The target was an S1 RNA-binding domain-containing protein from Streptomyces, possibly a single domain of it: MRSFLLAKEPGQIVAGTVAEVHHFGVLVHLDGELDGLCTGFIRVPDLTWSRIDHPSEVAEAGRRITAEVITAETRSGQVTLSMKGRLPH

The starting binder was a nanobody: EVQLVESGGGLVQAGGSLRLSCAASGSTVSTSDMGWYRQAPGKQRVVVASIYRNGIIVYSNSVKGRFTISRDNAKNTVYLQMNSLKPEDTAVYYCWLADLNYTFYWGQGTQVTVSS

Here is the predicted structure of the unmutated complex.
Amino acid sequence: MRSFLLAKEPGQIVAGTVAEVHHFGVLVHLDGELDGLCTGFIRVPDLTWSRIDHPSEVAEAGRRITAEVITAETRSGQVTLSMKGRLPH
Amino acid sequence: EVQLVESGGGLVQAGGSLRLSCAASGSTVSTSDMGWYRQAPGKQRVVVASIYRNGIIVYSNSVKGRFTISRDNAKNTVYLQMNSLKPEDTAVYYCWLADLNYTFYWGQGTQVTVSS
């Protein structure tokens, strides 16, 4: 867990699979995450430049995505991500 | 600082029931989205149930009709009533909270073991 998180730096591009879409944001299983802990999180403002009513307009559970690391918090085990510069296809 | 403390886990026979509790501090349950994920041995942490601040409730397909999520704003606590438990429900159950600032928090987890 710790070494995975310490290897994540702001600006780094990472890949993962959407775990779940909530109205407040999107949880992501990042590639290489230990023990399947669901370490990625994308806040609503970081999903897209466009106005949306719900994150499901741009994200779907089970879909592969790439995103940019905003922060990695070793204590919480969470990597906060942005898709604004890396919109999914 | 937001803290989430899960309780109510334990060992139960298949077909039995348990109620999990998640007591929150540092944030107000009535203005937060909350819910539960679970992680079975060797598996990824996956969604179980969500209760959103506007009152909308969502369940994963595997627990619909068996589990009920609720909240008690006066106790600042969210509950998961788990009925008709199956061995497949064996997992560590994690409470989560998302606040008004889009900050996401995990609890530490409580073990549920369902024996056949």

The site centred on target His22, His23 and Phe24, and extended over the strand residues Leu27, His29, Phe41 and Arg43 and the loop from Asp35 to Cys38. Binder Asp33, Tyr37 and Tyr52 hydrogen-bonded to the His22–His23 pair, while Trp96, Ala98, Tyr102 and Phe104 gathered around target Phe24. Framework residues Gln39, Gln44 and Arg45 met the loop. Residues are numbered sequentially along each chain, not by an antibody scheme.

All structures were computed, and each mutation's effect was inferred from the predicted interface rather than measured. Each step was compared with the working design, the best one up to that point.

## Step 1: Positions 52, 101 and 104

Binder Tyr52 to Trp, Asn101 to Asp and Phe104 to Met together came out far behind in the prediction, with no reliable binding pose. Tyr52 had hydrogen-bonded to target His22, Asn101 had grazed Arg43, and Phe104 had packed against Phe24, Leu27 and Phe41. Altering two interface aromatics was a plausible cause, though their effects could not be separated.

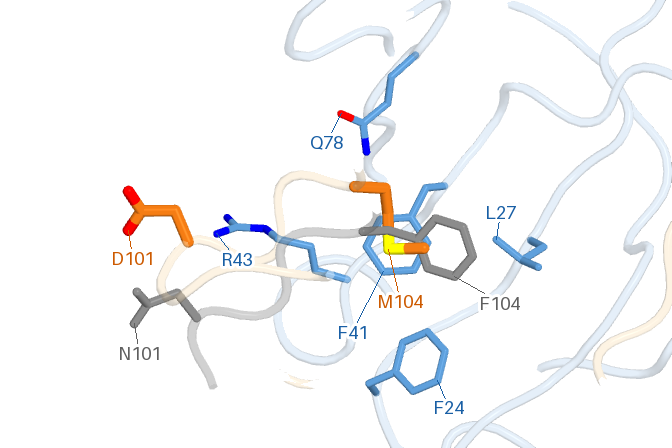
Binder Phe104 to Met and Asn101 to Asp, with old side chains gray, new ones orange, and target Phe24, Leu27, Phe41, Arg43 and Gln78 blue. Dashes in these pictures mark polar contacts in a single prediction; the discussion ignores those that don't recur across predictions.

## Step 2: Position 31

Thr31 to Ile, in the binder's CDR1, scored far below the working design and left the pose uncertain. Thr31 had made no stable contact with the target, so the contacts did not explain the drop.

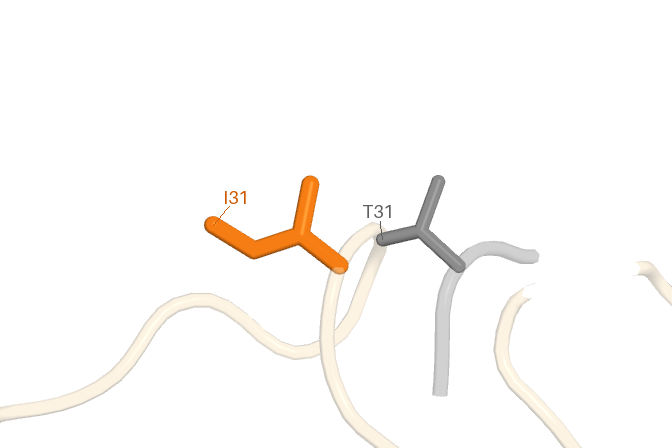
Binder Thr31 to Ile, with no target residue close enough to draw.

## Step 3: Position 104

With Phe104 to Val, predicted affinity was much lower and no dependable pose emerged. This CDR3 ring had lain against target Phe24, Leu27 and Phe41, while its backbone hydrogen-bonded to Gln78. Valine is also hydrophobic, but was probably too short to cover that patch.

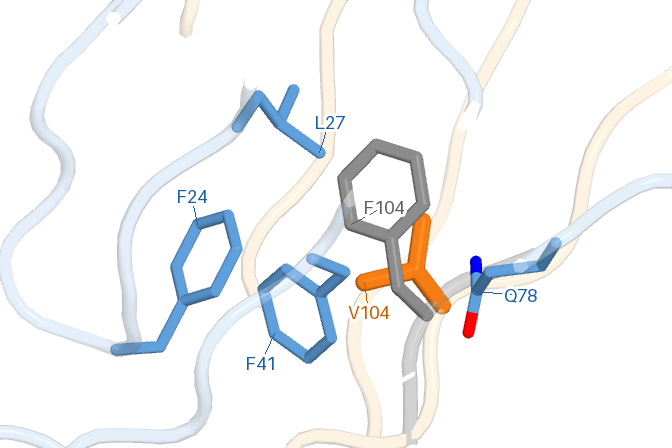
Binder Phe104 to Val, laid onto the earlier pose, with target Phe24, Leu27, Phe41 and Gln78.

## Step 4: Position 52

Tyr52 to Arg, in CDR2, ranked far lower and could not be placed reliably. The tyrosine had combined a hydrogen bond to target His22 with packing on His23 and Phe24. Arginine can donate hydrogen bonds, but its flexible, charged chain presumably substituted poorly for the ring.

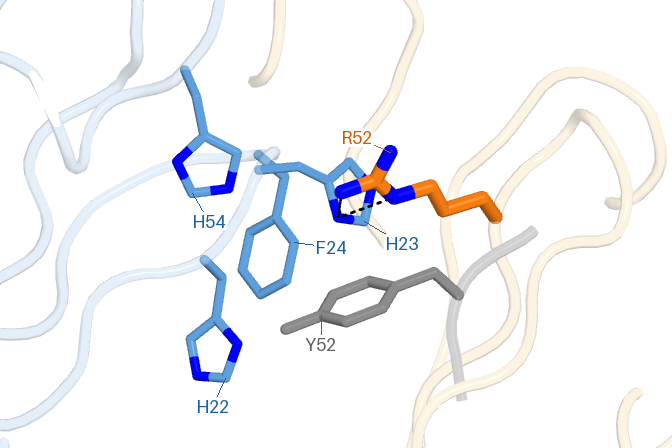
Binder Tyr52 to Arg, with target His22, His23, Phe24 and His54.

## Step 5: Positions 50 and 98

Ser50 to Thr with Ala98 to Trp was expected to give a much weaker binder, and its pose was unresolved. Binder Ser50 had only brushed target His22, whereas Ala98 had packed on Phe24. A bulky indole may have crowded that contact, although the threonine could also have contributed.

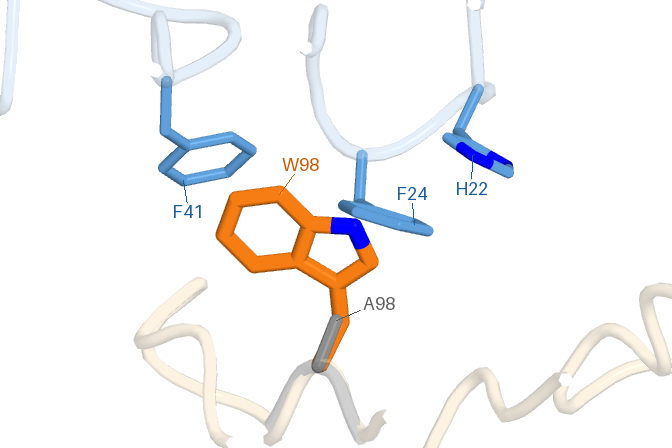
Binder Ala98 to Trp, laid onto the earlier pose, with target His22, Phe24 and Phe41.

## Step 6: Positions 31, 99 and 100

Thr31 to Ile, Asp99 to Asn and Leu100 to Val scored about level with the working design, which was retained. None of these binder positions engaged the target steadily before or after. Ile31 was thus tolerated here, unlike in step 2, for reasons the contacts did not reveal.

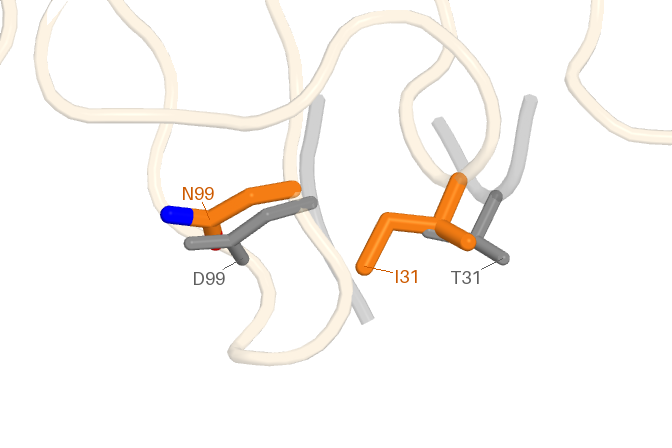
Binder Thr31 to Ile and Asp99 to Asn, with no target residue within drawing range.

## Step 7: Position 58

Val58 to Lys came out ahead in the prediction and entered the working design. Neither side chain at this CDR2 position held a target contact, and binder Trp106 even lost its packing on target Leu27. Lysine generally suits a solvent-facing position, but the contacts offered no explanation for the gain.

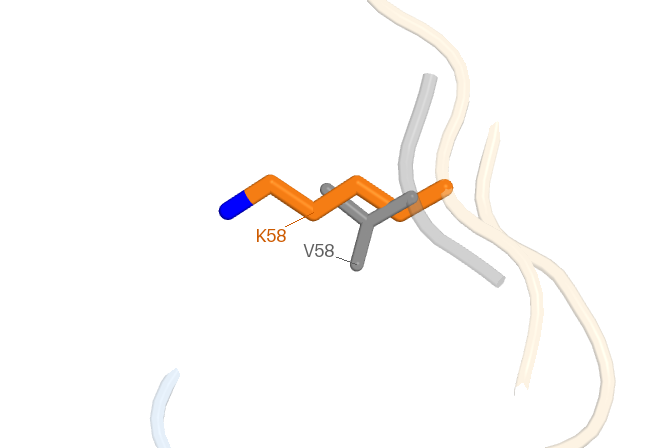
Binder Val58 to Lys, with no target residue near enough to show.

## Step 8: Positions 52 and 102

Predicted affinity was lower after Tyr52 to Glu and Tyr102 to Ile. Binder Glu52 still packed on target His23, but lacked the His22 hydrogen bond and the Phe24 contact. Ile102 kept Arg43 while losing Phe24, Val44 and Pro45. Binder Trp106 regained Leu27, which apparently did not compensate for the surface that the two rings had covered.

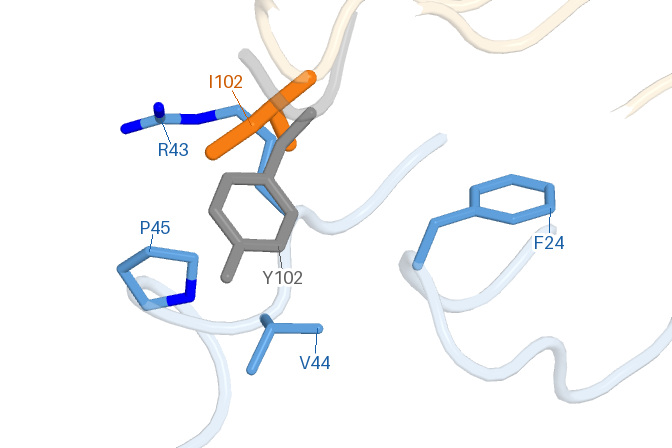
Binder Tyr102 to Ile, with target Phe24, Arg43, Val44 and Pro45.

## Step 9: Positions 34, 56 and 103

Met34 to Val, Ile56 to Thr and Thr103 to Asn together scored above the working design and were carried forward. The mutations fell one in each CDR, and none had a lasting target contact in either form. Any benefit was presumably indirect, perhaps through loop shape, and could not be assigned to one residue.

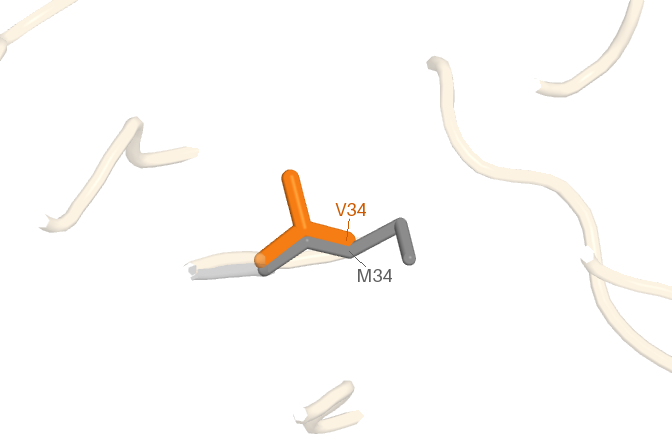
Binder Met34 to Val, with no target residue close enough to draw.

## Step 10: Positions 52 and 104

Tyr52 to Gly with Phe104 to Gly fell far behind in the prediction, yielding no trustworthy pose. Glycine removed both the side chain that had bonded to target His22 and the one that had covered Leu27 and Phe41. Both had also touched Phe24, and the added backbone flexibility may have compounded the loss.

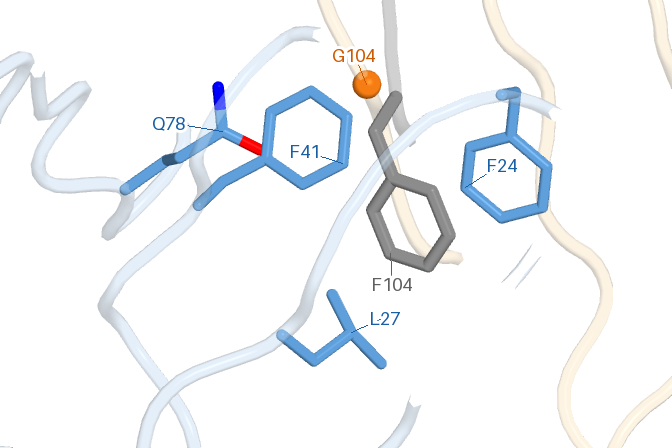
Binder Phe104 to Gly, with target Phe24, Leu27, Phe41 and Gln78.

## Step 11: Positions 31 and 32

Thr31 to Ile with Ser32 to Asn was expected to make a stronger binder, and both joined the working design. Neither CDR1 position touched the target consistently, but binder Tyr102 gained a backbone hydrogen bond to target Arg43, suggesting a small adjustment in fit. Ile31 had now appeared in lower, level and higher ranking variants, so its effect seemed to depend on context.

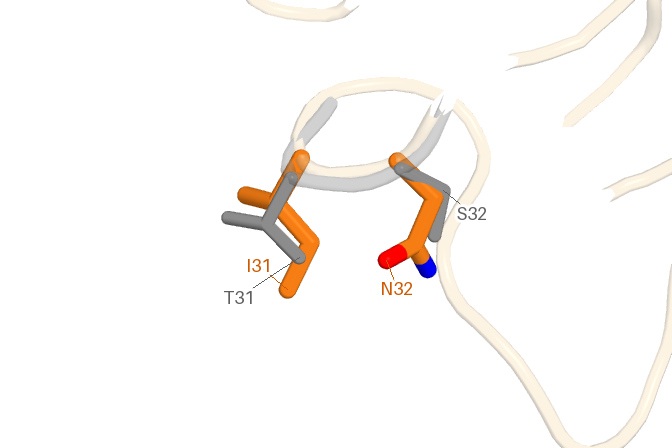
Binder Thr31 to Ile and Ser32 to Asn, with no target residue within drawing range.

## Step 12: Position 52

Tyr52 to Pro ranked far lower. Proline kept none of the tyrosine's contacts with target His22, His23 and Phe24. Binder Tyr37 also lost its hydrogen bond to His22, and Arg45 its bonds to His29 and Leu37. New hydrogen bonds from binder Gln39 to target Gly36 and from Asn101 to Arg43 suggested that the nanobody had shifted into a less favorable arrangement.

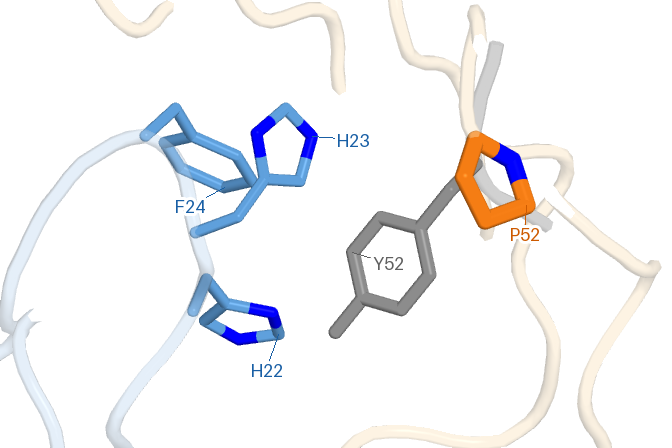
Binder Tyr52 to Pro, with target His22, His23 and Phe24.

## Step 13: Positions 31, 58 and 103

Ile31 to Thr, Lys58 to Val and Asn103 to Thr restored three starting residues and scored far below the working design, with no settled pose. Of these, only binder Asn103 had reached the target, lightly touching Arg43. So slight a contact hardly explained the result, which pointed to indirect effects.

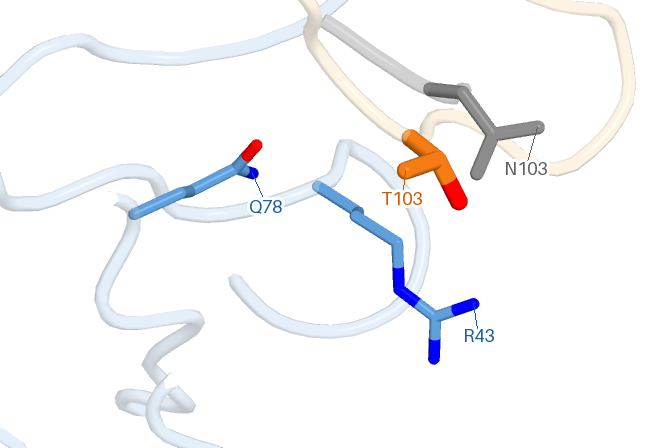
Binder Asn103 to Thr, with target Arg43 and Gln78.

## Step 14: Positions 33 and 52

For Asp33 to Gln with Tyr52 to Phe, predicted affinity was far lower and the pose was uncertain. Binder Asp33 had hydrogen-bonded to target His23, and Tyr52 to His22. Glutamine is longer and uncharged, and phenylalanine lacks the hydroxyl, so the bonds to both histidines may have been disrupted at once.

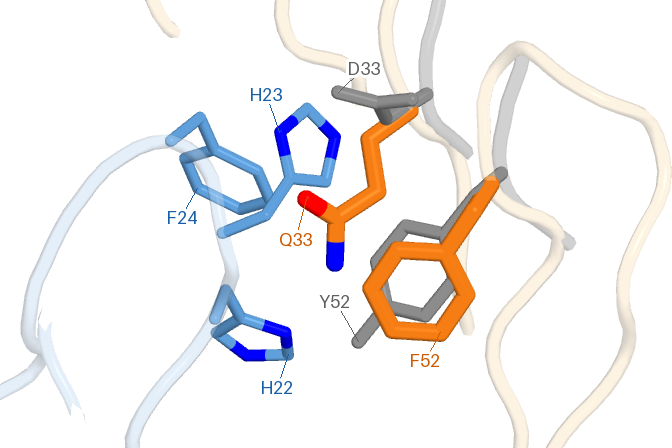
Binder Tyr52 to Phe and Asp33 to Gln, laid onto the earlier pose, with target His22, His23 and Phe24.

## Step 15: Position 52

Tyr52 to Leu came out far behind in the prediction and produced no convincing pose. Leucine offered neither a hydrogen-bonding side chain for target His22 nor a flat ring for His23 and Phe24. Hydrophobicity alone therefore appeared insufficient here.

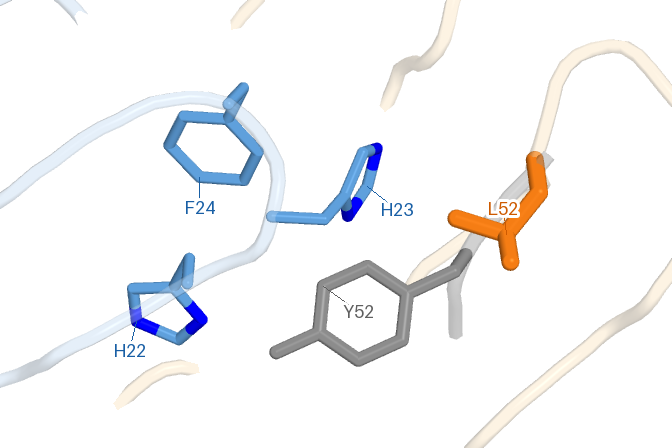
Binder Tyr52 to Leu, with target His22, His23 and Phe24.

## Step 16: Positions 53 and 103

Arg53 to Gly with Asn103 to Asp ranked lower. The binder lost its glancing contacts with target His23 and Arg43, and Asp103 formed no stable salt bridge with that arginine. Binder Tyr102 recovered its packing on Phe24, which had lapsed by this stage, but lost its backbone bond to Arg43. That exchange may have contributed to the decline.

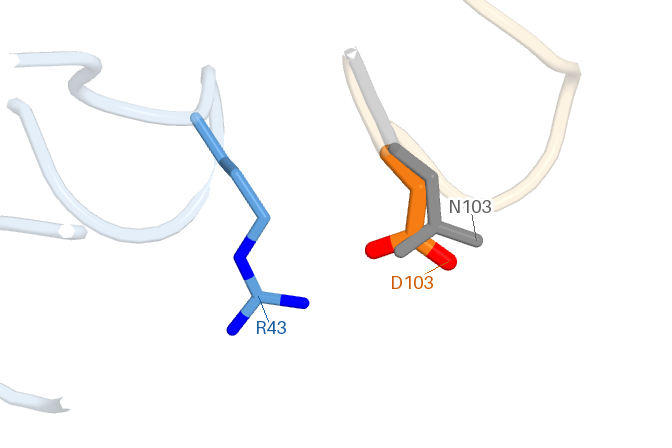
Binder Asn103 to Asp, with target Arg43.

## Step 17: Positions 33, 102 and 104

Asp33 to Gln, Tyr102 to Leu and Phe104 to Ile were expected to give a far weaker binder, for which no reliable pose was found. The mutations altered the binder's partner for target His23 and replaced the rings lying on Arg43–Pro45 and on the Phe41 patch. Smaller aliphatic side chains probably covered less of those surfaces, though no single mutation could be blamed.

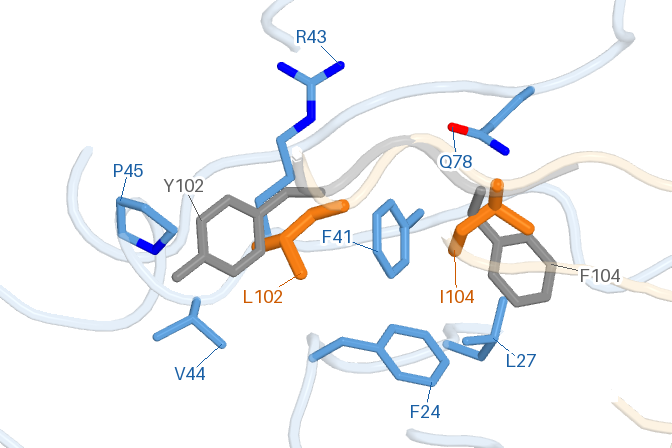
Binder Tyr102 to Leu and Phe104 to Ile, laid onto the earlier pose, with target Phe24, Leu27, Phe41, Arg43, Val44, Pro45 and Gln78.

## Step 18: Position 98

Ala98 to Arg scored far below the working design and left the pose undetermined. The binder's methyl group had sat against target Phe24. Together with the tryptophan variant in step 5, this suggested that there was little room for a large side chain.

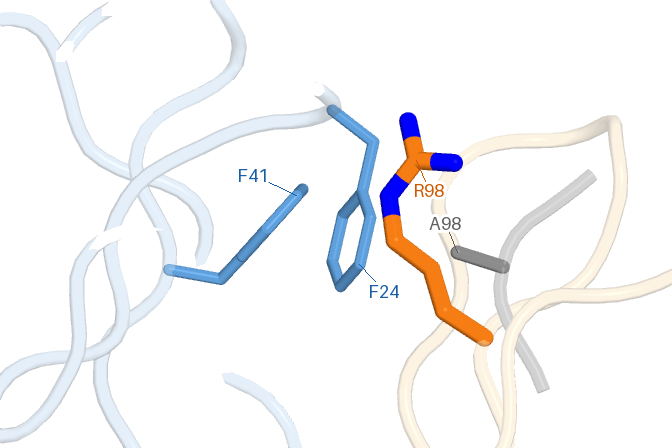
Binder Ala98 to Arg, with target Phe24 and Phe41.

## Step 19: Positions 52, 53 and 103

Tyr52 to Phe, Arg53 to Tyr and Asn103 to Ala ranked far lower, again without a dependable pose. Binder Arg53 and Asn103 had only skimmed target His23 and Arg43, so the missing hydroxyl for His22 was a plausible cause. Phe52 was never tested alone, however.

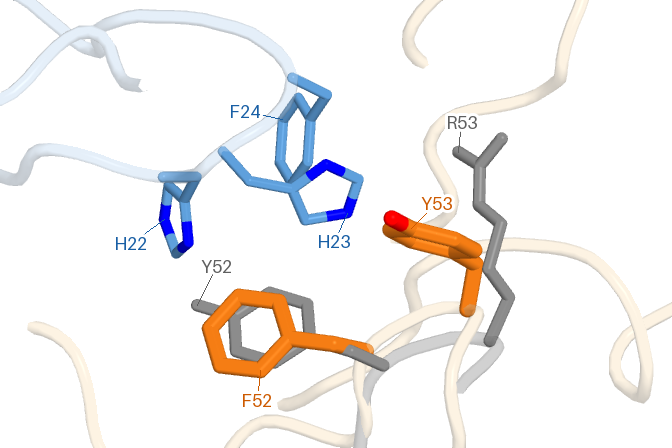
Binder Tyr52 to Phe and Arg53 to Tyr, laid onto the earlier pose, with target His22, His23 and Phe24.

## The resulting design and the target's preferences

The best design overall came from step 11: EVQLVESGGGLVQAGGSLRLSCAASGSTVSINDVGWYRQAPGKQRVVVASIYRNGTIKYSNSVKGRFTISRDNAKNTVYLQMNSLKPEDTAVYYCWLADLNYNFYWGQGTQVTVSS

It carried Thr31 to Ile, Ser32 to Asn, Met34 to Val, Ile56 to Thr, Val58 to Lys and Thr103 to Asn. It ranked far above the starting nanobody, although its predicted interface was only moderately confident.

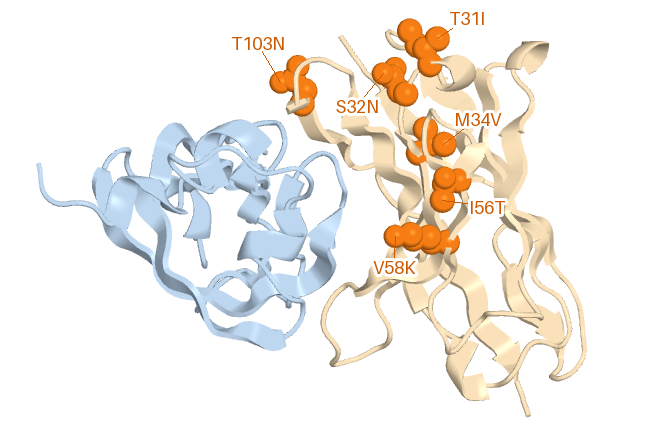
The whole final complex, with the target pale blue, the binder pale orange and side chains that differ from the start as orange spheres.

The predictions favored keeping the main contacts intact. Binder position 52 suited tyrosine, with a ring for target His23 and Phe24 and a hydroxyl for His22. Position 104 suited a large aromatic, phenylalanine, across Phe24, Leu27 and Phe41, and position 98 a small residue beside Phe24. Asp33 at target His23 and Tyr102 along Arg43–Pro45 also appeared worth keeping, though they were changed only in combinations. Binder Tyr37, Gln39, Gln44, Arg45, Val47 and Trp96 completed the interface but were never varied.

The gains all came from positions with little or no target contact, and those residues were best kept as a set. What the predictions disfavored was replacing Tyr52, shrinking Phe104 or adding bulk at position 98.